The target is a nuclear transport factor 2 family protein from Larkinella.

Target sequence: MKTTQIESLTDLTRKGTSIEFFSAYQERDIERMMALFDPNGEFWLMPLGPDPQGTIGELGRNFWTGVIGAFPDIDNTVDKVTADGDKIICNVALFGTQTADFAGITSKGLRFNSDHIFIFRFNEDDRITAVAIDWDHASFQHQLGA

Starting minibinder sequence: GLSREEQEYIRELLDKIAFYVDYIRKNDRLSDIFIEILIDVLENVIDEIEDADDDDDDEEERELLDEAEDMLDFFEDVLRERRRRRRRRRRRR

The two are predicted to dock like this:
């Protein structure tokens, strides 16, 4: 077929923004991570409940600061990036070594590697106004000795 | 040939992609999966321009094609070099 579908500029821009988040996370650069979001947007850790738990600017910042503090070598591999309406869905492996207590898990110096799904919702100005993150929390705890 | 509207859209798309050429040159940290997405977009742009070519003497279409081909070569070279470096590290035990 000679006719092919060219990626929309909107979808490409949003995919690039989503990738920038993970690039910033690899550098543990909390300010670069936070710059991509509307701070009043919704923050949802899906294994912890059926509803968003707070705002990106407060809960999101605190959560990622905690992760970076407890896993100072935190790193990721983005495996898939999919546009779906106003959302970008990223399949990402996160991994690191625990050096401090985190989320009620006593540090034993162990490593984790967990597949995560990040769902970024964008507004009409291509800013991220909601993030939902899913992972297997039981597996995460088990890998870390809990 | 491409319509004026199609040319303008492709121009905007290529300008967005050109940002990532500079990004890689500065820090070489852009993920392989996103580079593959950029390559797919460039291949589709090139195919669209070539499918619309009707021997018109359109300077803008030629410029768009040249830019897309140059950036495609750049991103393919980046991935090729990254894969070569990974193979060398695995062979060193």
């Amino acid at each position: 077929m000679k006719t092919t579908q060219i990626e929309s500029l909107t979808d490409l821009t949003r995919k690039g923004t989503s990738i920038e988040f993970f690039s910033a996370y690899q550098e543990r650069d909390i300010e670069r991570m936070m710059a991509l979001f509307d701070p009043n947007g919704e923050f949802w850790l899906m294994p912890l409940g059926p509803d968003p738990q707070g705002t990106i600017g407060e809960l999101g910042r605190n959560f990622w600061t905690g992760v970076i503090g407890a896993f100072p070598d935190i790193d990721n591999t983005v495996d898939k990036v999919t546009a779906d309406g106003d959302k970008i869905i990223c399949n990402v492996a996160l991994f690191g070594t625990q050096t401090a207590d985190f989320a009620g898990i006593t540090s034993k110096g162990l490593r984790f590697n967990s597949d995560h799904i990040f769902i970024f919702r964008f507004n009409e100005d291509d800013r991220i106004t909601a993030v939902a993150i899913d992972w297997d929390h039981a597996s995460f705890q088990h890998q870390l000795g809990a | 040939g491409l319509s004026r509207e199609e040319q303008e859209y492709i121009r905007e798309l290529l300008d967005k992609i050109a940002f990532y050429v500079d990004y890689i040159r500065k820090n070489d940290r852009l993920s392989d999966i996103f580079i593959e997405i950029l390559i797919d977009v460039l291949e589709n742009v090139i195919d669209e321009i070539e499918d619309a070519d009707d021997d018109d003497d359109d300077e803008e279409e030629r410029e768009l094609l040249d830019e897309a081909e140059d950036m495609l070569d750049f991103f393919e070279d980046v991935l090729r070099e990254r894969r070569r470096r990974r193979r060398r590290r695995r062979r060193r035990r």

Every structure and every effect on binding described here comes from computation, not from experiment.

Round 1. Binder residues Val45 and Glu48, on helix 2, both rest against Ile6 in the target's N-terminal loop. What does V45I/E48V do?

Prediction: Predicted affinity increases, and this design becomes the running best. Both new side chains touch target Ile6, and Val48 also reaches target Lys2, to which binder Gly1 and Glu6 now form hydrogen bonds. Binder Leu38 and Val41 loosen their contacts with target Leu12 and Glu7, respectively. A more hydrophobic surface probably suits the loop, though neither replacement can be credited alone.

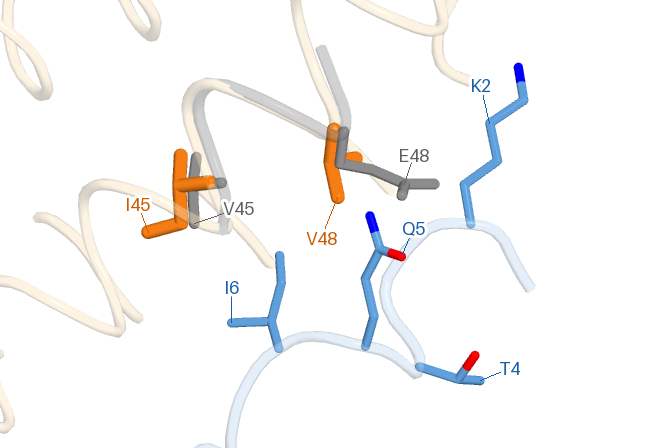
V45I/E48V beside target Lys2, Thr4, Gln5 and Ile6, with old side chains in gray, new ones in orange and target residues in blue. Each close-up shows one of several predicted models, with close polar atoms joined by dashes; the text follows the consensus of the predictions, so the two can differ.

Round 2. Asp51, on the binder's helix 2, has no lasting contact with the target. How does the longer acid in D51E fare?

Prediction: Predicted affinity is essentially unchanged, so Asp51 stays. Glu51 finds no steady partner either, which may explain the indifference, although binder Leu38 regains its packing against target Leu12.

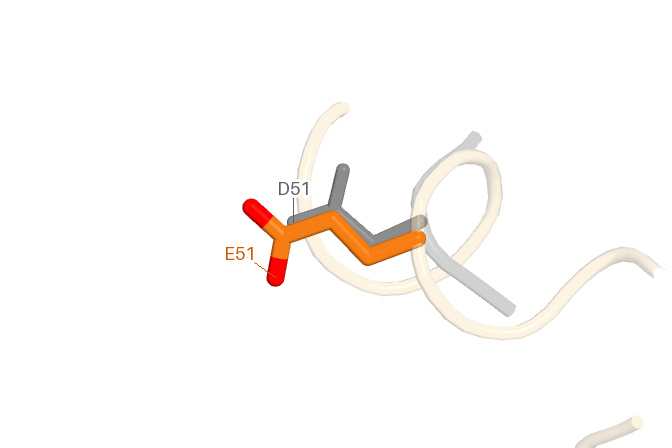
D51E, with no target residue near enough to be shown.

Round 3. Binder Glu5, on helix 1, lies against target Met1, while binder Leu38, on helix 2, grazes target Leu12. What follows from E5D/L38V?

Prediction: The pair is computed to be strongly unfavorable and is dropped. Asp5 loses Met1, and Val38 only skims Leu12. Binder Ile33 picks up target Asp79, but binder Gly1 and Glu6 give up their hydrogen bonds to target Lys2. Shortening both side chains may unsettle the hold on the target's N-terminus; this round cannot separate their roles.

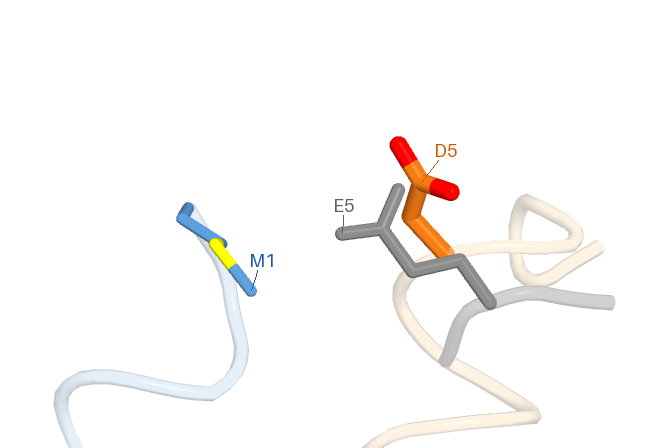
E5D next to target Met1.

Round 4. With binder Glu5 touching target Met1, and binder Val48 touching target Lys2 and Ile6, what is the effect of E5R/V48Y?

Prediction: Predicted affinity is lower, and the running best stands. Arg5 leaves Met1, and Tyr48 keeps Ile6 but not Lys2. The hydrogen bonds from binder Gly1 and Glu6 to Lys2 vanish again, while contacts with target Glu7 appear. A bulky ring, or a positive charge near the target's N-terminus, could be displacing the loop.

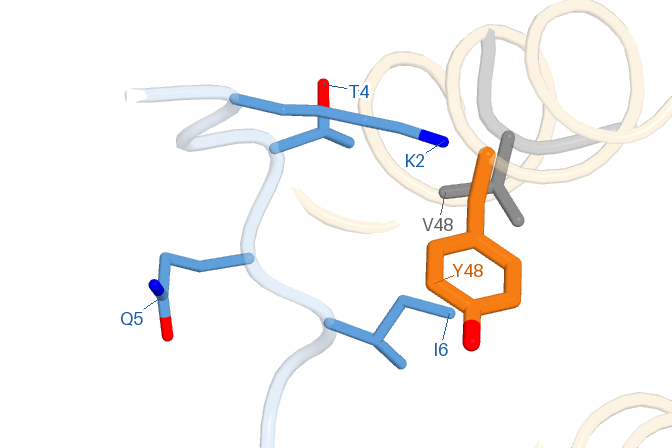
V48Y among target Lys2, Thr4, Gln5 and Ile6.

Round 5. Arg29, in the loop between binder helices 1 and 2, brushes target Gln26 and Glu27. What happens with R29H?

Prediction: Computed binding holds level, and Arg29 is retained. His29 makes only glancing contact with Glu27, and binder Lys16 gains target Leu12. Trading one marginal contact for another seems to matter little.

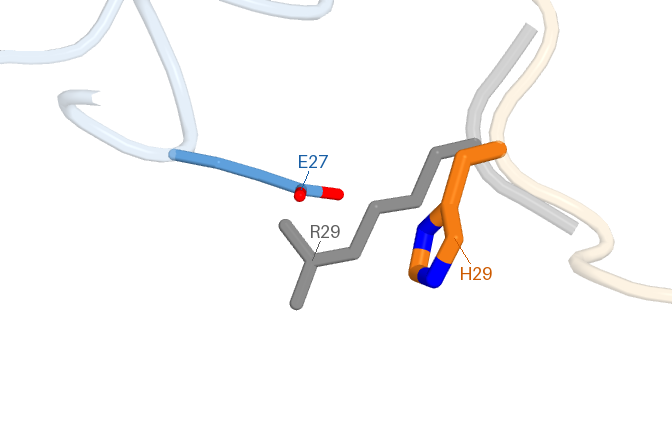
R29H near target Glu27.

Round 6. In the same binder loop, Ser31 just reaches target Ile19. How does S31K compare with the running best?

Prediction: The replacement is predicted to boost binding and is carried forward. Lys31 lies along target Ile19, Phe22 and Val78 and hydrogen-bonds to target Gln26 and Asn76. Lysine plausibly fits because its methylene chain covers a hydrophobic patch while its amine reaches polar groups at the edge. Elsewhere, binder Tyr23 switches its hydrogen bond from target Ser23 to Glu20, binder Ile33 gains target Asp79 and Lys80, and some packing on target Leu9 is lost.

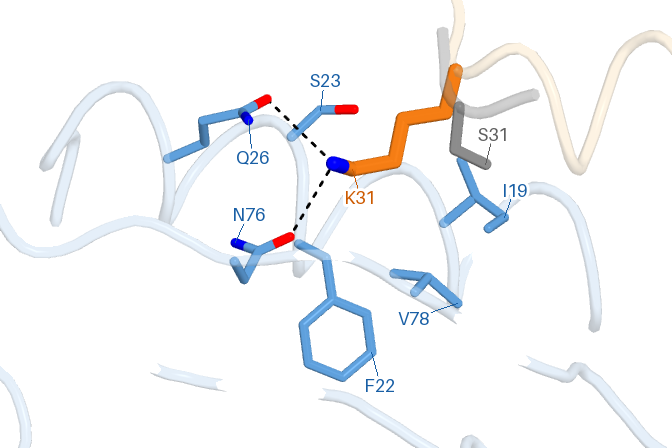
S31K with target Ile19, Phe22, Ser23, Gln26, Asn76 and Val78.

Round 7. On binder helix 1, Glu5 contacts target Met1 and Glu12 lightly touches target Leu9. What does E5K/E12Y bring?

Prediction: Predicted affinity decreases sharply, so neither replacement is kept. Lys5 has no stable target contact, and the Tyr12 ring hardly engages Leu9. Binder Ile37 loses target Lys15, and binder Arg29 settles against target Glu27 but also nears the like charge of target Arg32. Removing two acids and adding a base may upset the electrostatics, but the local contacts do little to explain so large a drop.

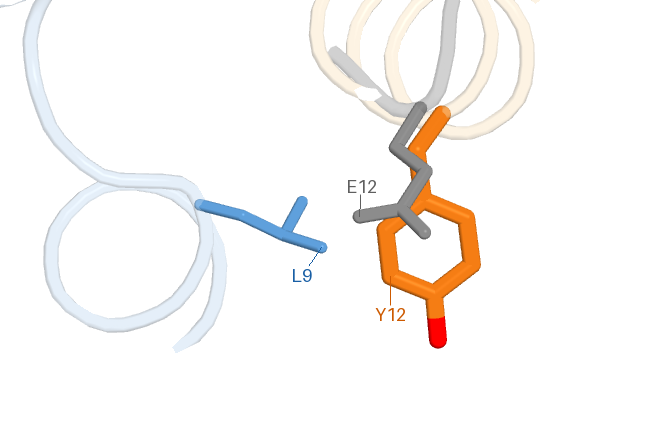
E12Y beside target Leu9.

Round 8. Also on binder helix 1, Tyr9 leans on target Thr3 and hydrogen-bonds to the backbone of target Leu9, while Lys16 meets target Leu9 and Thr13. How does Y9E/K16R fare?

Prediction: The pair is computed to be neutral and is set aside. Glu9 hydrogen-bonds to Thr3, Arg16 keeps only Leu9, and binder Leu13 loses target Ile6. The new hydrogen bond may roughly offset what is given up.

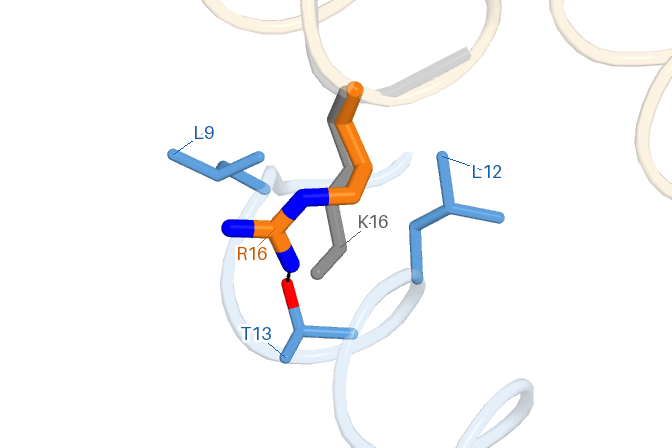
K16R facing target Leu9, Leu12 and Thr13.

Round 9. Binder Glu12 sits at the fringe of target Leu9. What does E12F do there?

Prediction: This replacement is predicted to diminish binding, and Glu12 remains. Phe12 engages Leu9 no better, so the contacts leave the loss unexplained. Together with round 7, the result suggests a cost to exchanging this acid for an aromatic ring that finds little to pack against.

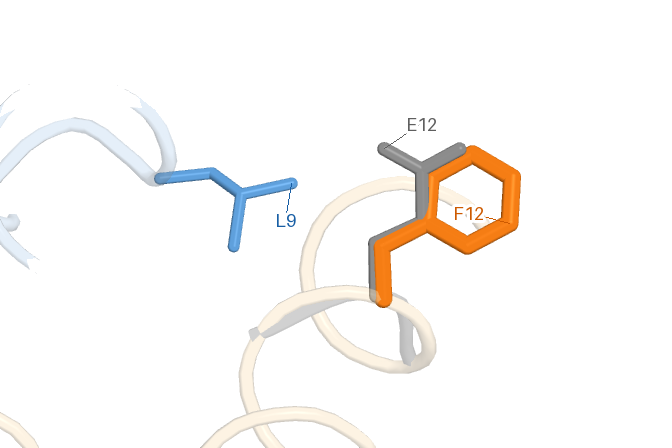
E12F beside target Leu9.

Round 10. Binder Glu5 rests on target Met1. What happens when E5D is made alone?

Prediction: Predicted affinity stays about the same, as does the running best. Asp5 lets go of Met1, binder Glu6 stops packing against target Lys2, and binder Val48 loses target Gln5. The Met1 contact at position 5 thus looks dispensable. This points to L38V, or the combination, as the trouble in round 3, though the binder has since acquired Lys31.

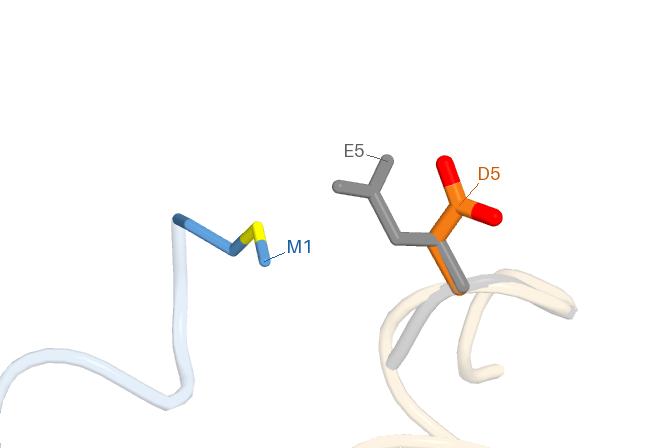
E5D with target Met1.

Round 11. Tyr23, on binder helix 1, donates a hydrogen bond to target Glu20. What is the effect of Y23Q?

Prediction: There is no clear change in computed binding, and Tyr23 is kept. Gln23 scarcely reaches Glu20, and binder Glu6 loses its packing on target Lys2. The tyrosine's hydrogen bond apparently adds little, perhaps because water can satisfy the acid just as well.

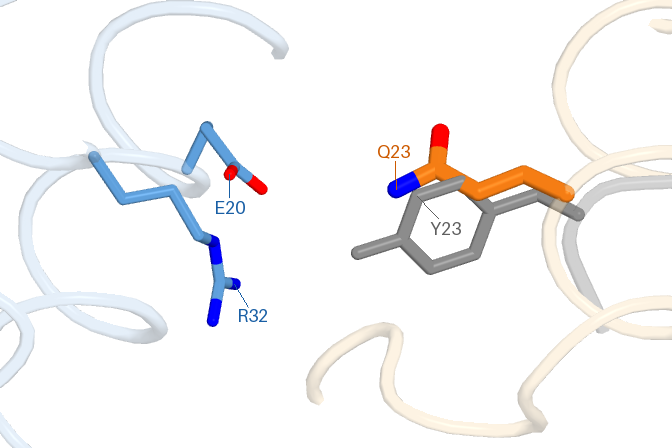
Y23Q near target Glu20 and Arg32.

Round 12. Ile17, on binder helix 1, sits against target Leu12. What comes of I17A?

Prediction: Predicted affinity is similar, and the replacement is not adopted. Ala17 no longer holds Leu12, but binder Lys16 and Val41 now contact that residue, and binder Glu12 closes on target Leu9. Neighbors probably compensate for the missing bulk.

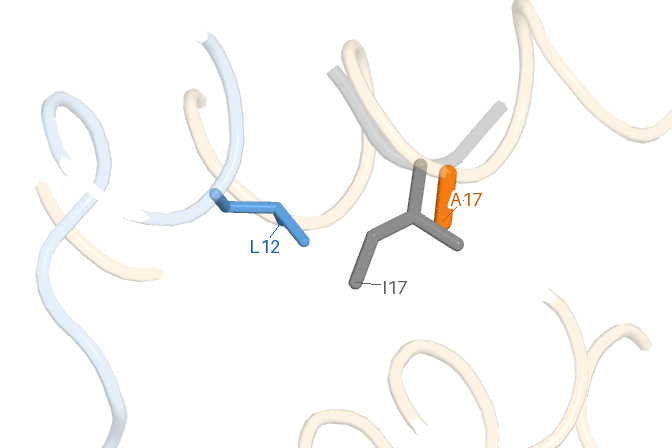
I17A opposite target Leu12.

Round 13. In the running best, binder Arg29 forms a salt bridge with target Glu27. How does the charge reversal R29E turn out?

Prediction: It is computed to make little difference, so Arg29 stays. Glu29 lies near the like charge of Glu27 but pairs with target Arg32. Because the target presents both charges here, either sign can apparently find a partner.

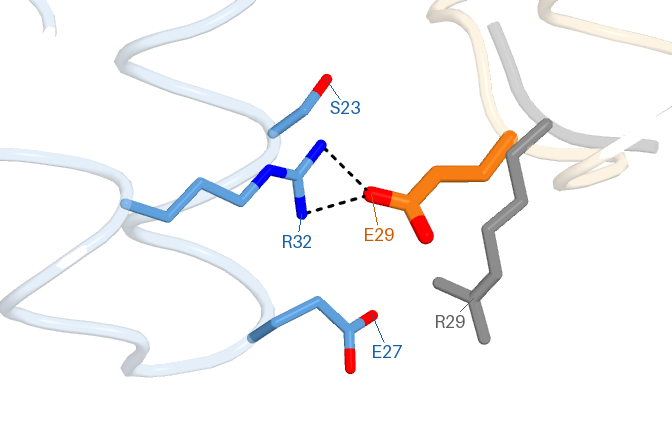
R29E with target Ser23, Glu27 and Arg32.

Round 14. Binder Tyr9 touches target Thr3 and hydrogen-bonds to the backbone of target Leu9; Asn44, on binder helix 2, skims target Gln5 and Ile6. What does Y9E/N44D do?

Prediction: Predicted affinity is higher, and both replacements enter the running best. Glu9 hydrogen-bonds to Thr3, Asp44 settles against Ile6, and binder Ile37 gains target Val81. Extra negative charge may suit a target segment that carries Lys2 and the N-terminus. Y9E brings no predicted gain alongside K16R in round 8, which hints at a role for Asp44, but N44D is not isolated here.

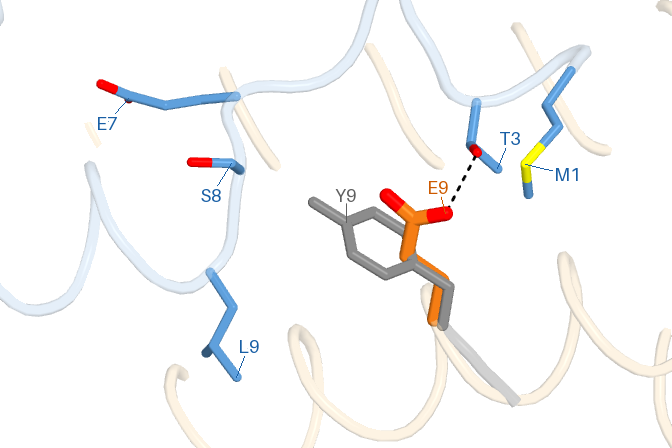
Y9E among target Met1, Thr3, Glu7, Ser8 and Leu9.

Round 15. Binder Lys31 covers target Ile19, Phe22 and Val78 and hydrogen-bonds to target Gln26 and Asn76. How does K31L compare?

Prediction: Modelled binding is about equal, and Lys31 remains. Leu31 contacts target Ile19, Phe22 and Ser23 without lysine's hydrogen bonds. Binder Arg29 gains a backbone hydrogen bond to Ser23 while approaching the like charge of target Arg32. Since lysine and leucine both cover Ile19 and Phe22, that packing may be the main advantage over serine.

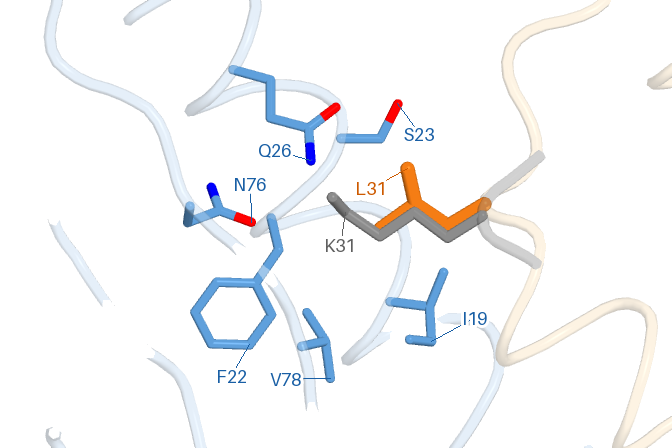
K31L with target Ile19, Phe22, Ser23, Gln26, Asn76 and Val78.

Round 16. Binder Lys16 lies across target Leu9 and Thr13. What does K16R do by itself?

Prediction: Predicted affinity hardly moves, leaving the running best in place. Arg16 keeps Leu9 and loses Thr13, as in round 8. Either long, basic side chain seems adequate.

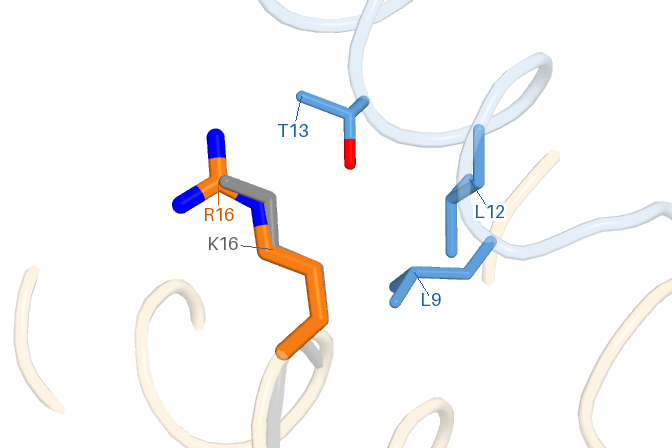
K16R alongside target Leu9, Leu12 and Thr13.

Round 17. Binder Asp51 still lacks a steady partner on the target. How does D51E fare in the present background?

Prediction: It is again computed to be neutral and is not kept. Glu51 merely grazes target Gln5, probably too lightly to count.

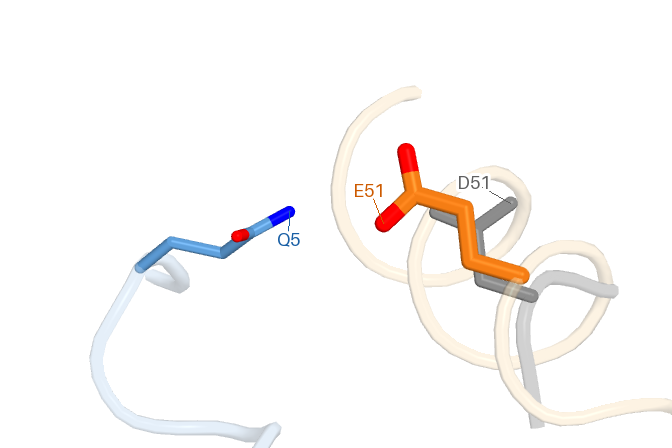
D51E near target Gln5.

The best design overall is that of round 14, carrying Y9E/S31K/N44D/V45I/E48V. Its predicted affinity is far higher than that of the starting design, and its interface is modelled with confidence.

Final sequence: GLSREEQEEIRELLDKIAFYVDYIRKNDRLKDIFIEILIDVLEDIIDVIEDADDDDDDEEERELLDEAEDMLDFFEDVLRERRRRRRRRRRRR

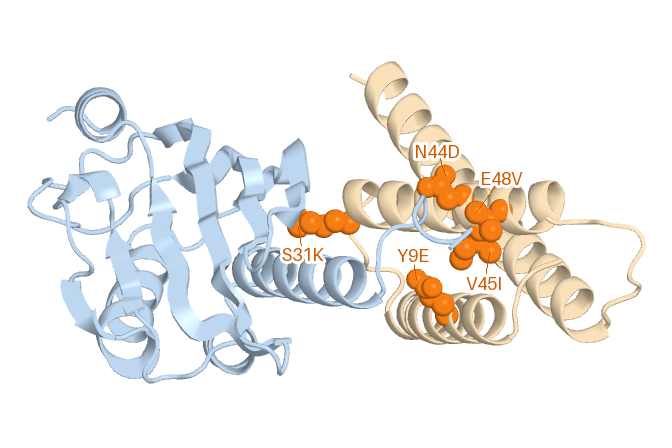
The whole final complex, with the target in pale blue, the binder in pale orange and side chains that differ from the start as orange spheres.

The predictions favor a binder that holds the target's N-terminal loop with both helices. On binder helix 2, aliphatic side chains at 45 and 48 join Asp44 around target Ile6. On helix 1, Glu6 hydrogen-bonds to the backbone of target Lys2, and Glu9 to target Thr3. The predicted gains here come from paired replacements, so individual shares are uncertain. Binder position 31 calls for enough hydrocarbon to cover target Ile19 and Phe22, which lysine or leucine supplies. Between these sites, binder Leu13, Ile33, Phe34, Ile37 and Leu38 provide hydrophobic packing against the target's helix and strand, although of these only Leu38 is varied.

Binder positions 16, 17, 23, 29 and 51 tolerate the replacements tried. The predictions argue against an aromatic ring at 12 and, less certainly because the evidence comes from pairs, against valine at 38, tyrosine at 48 and a positive charge at 5.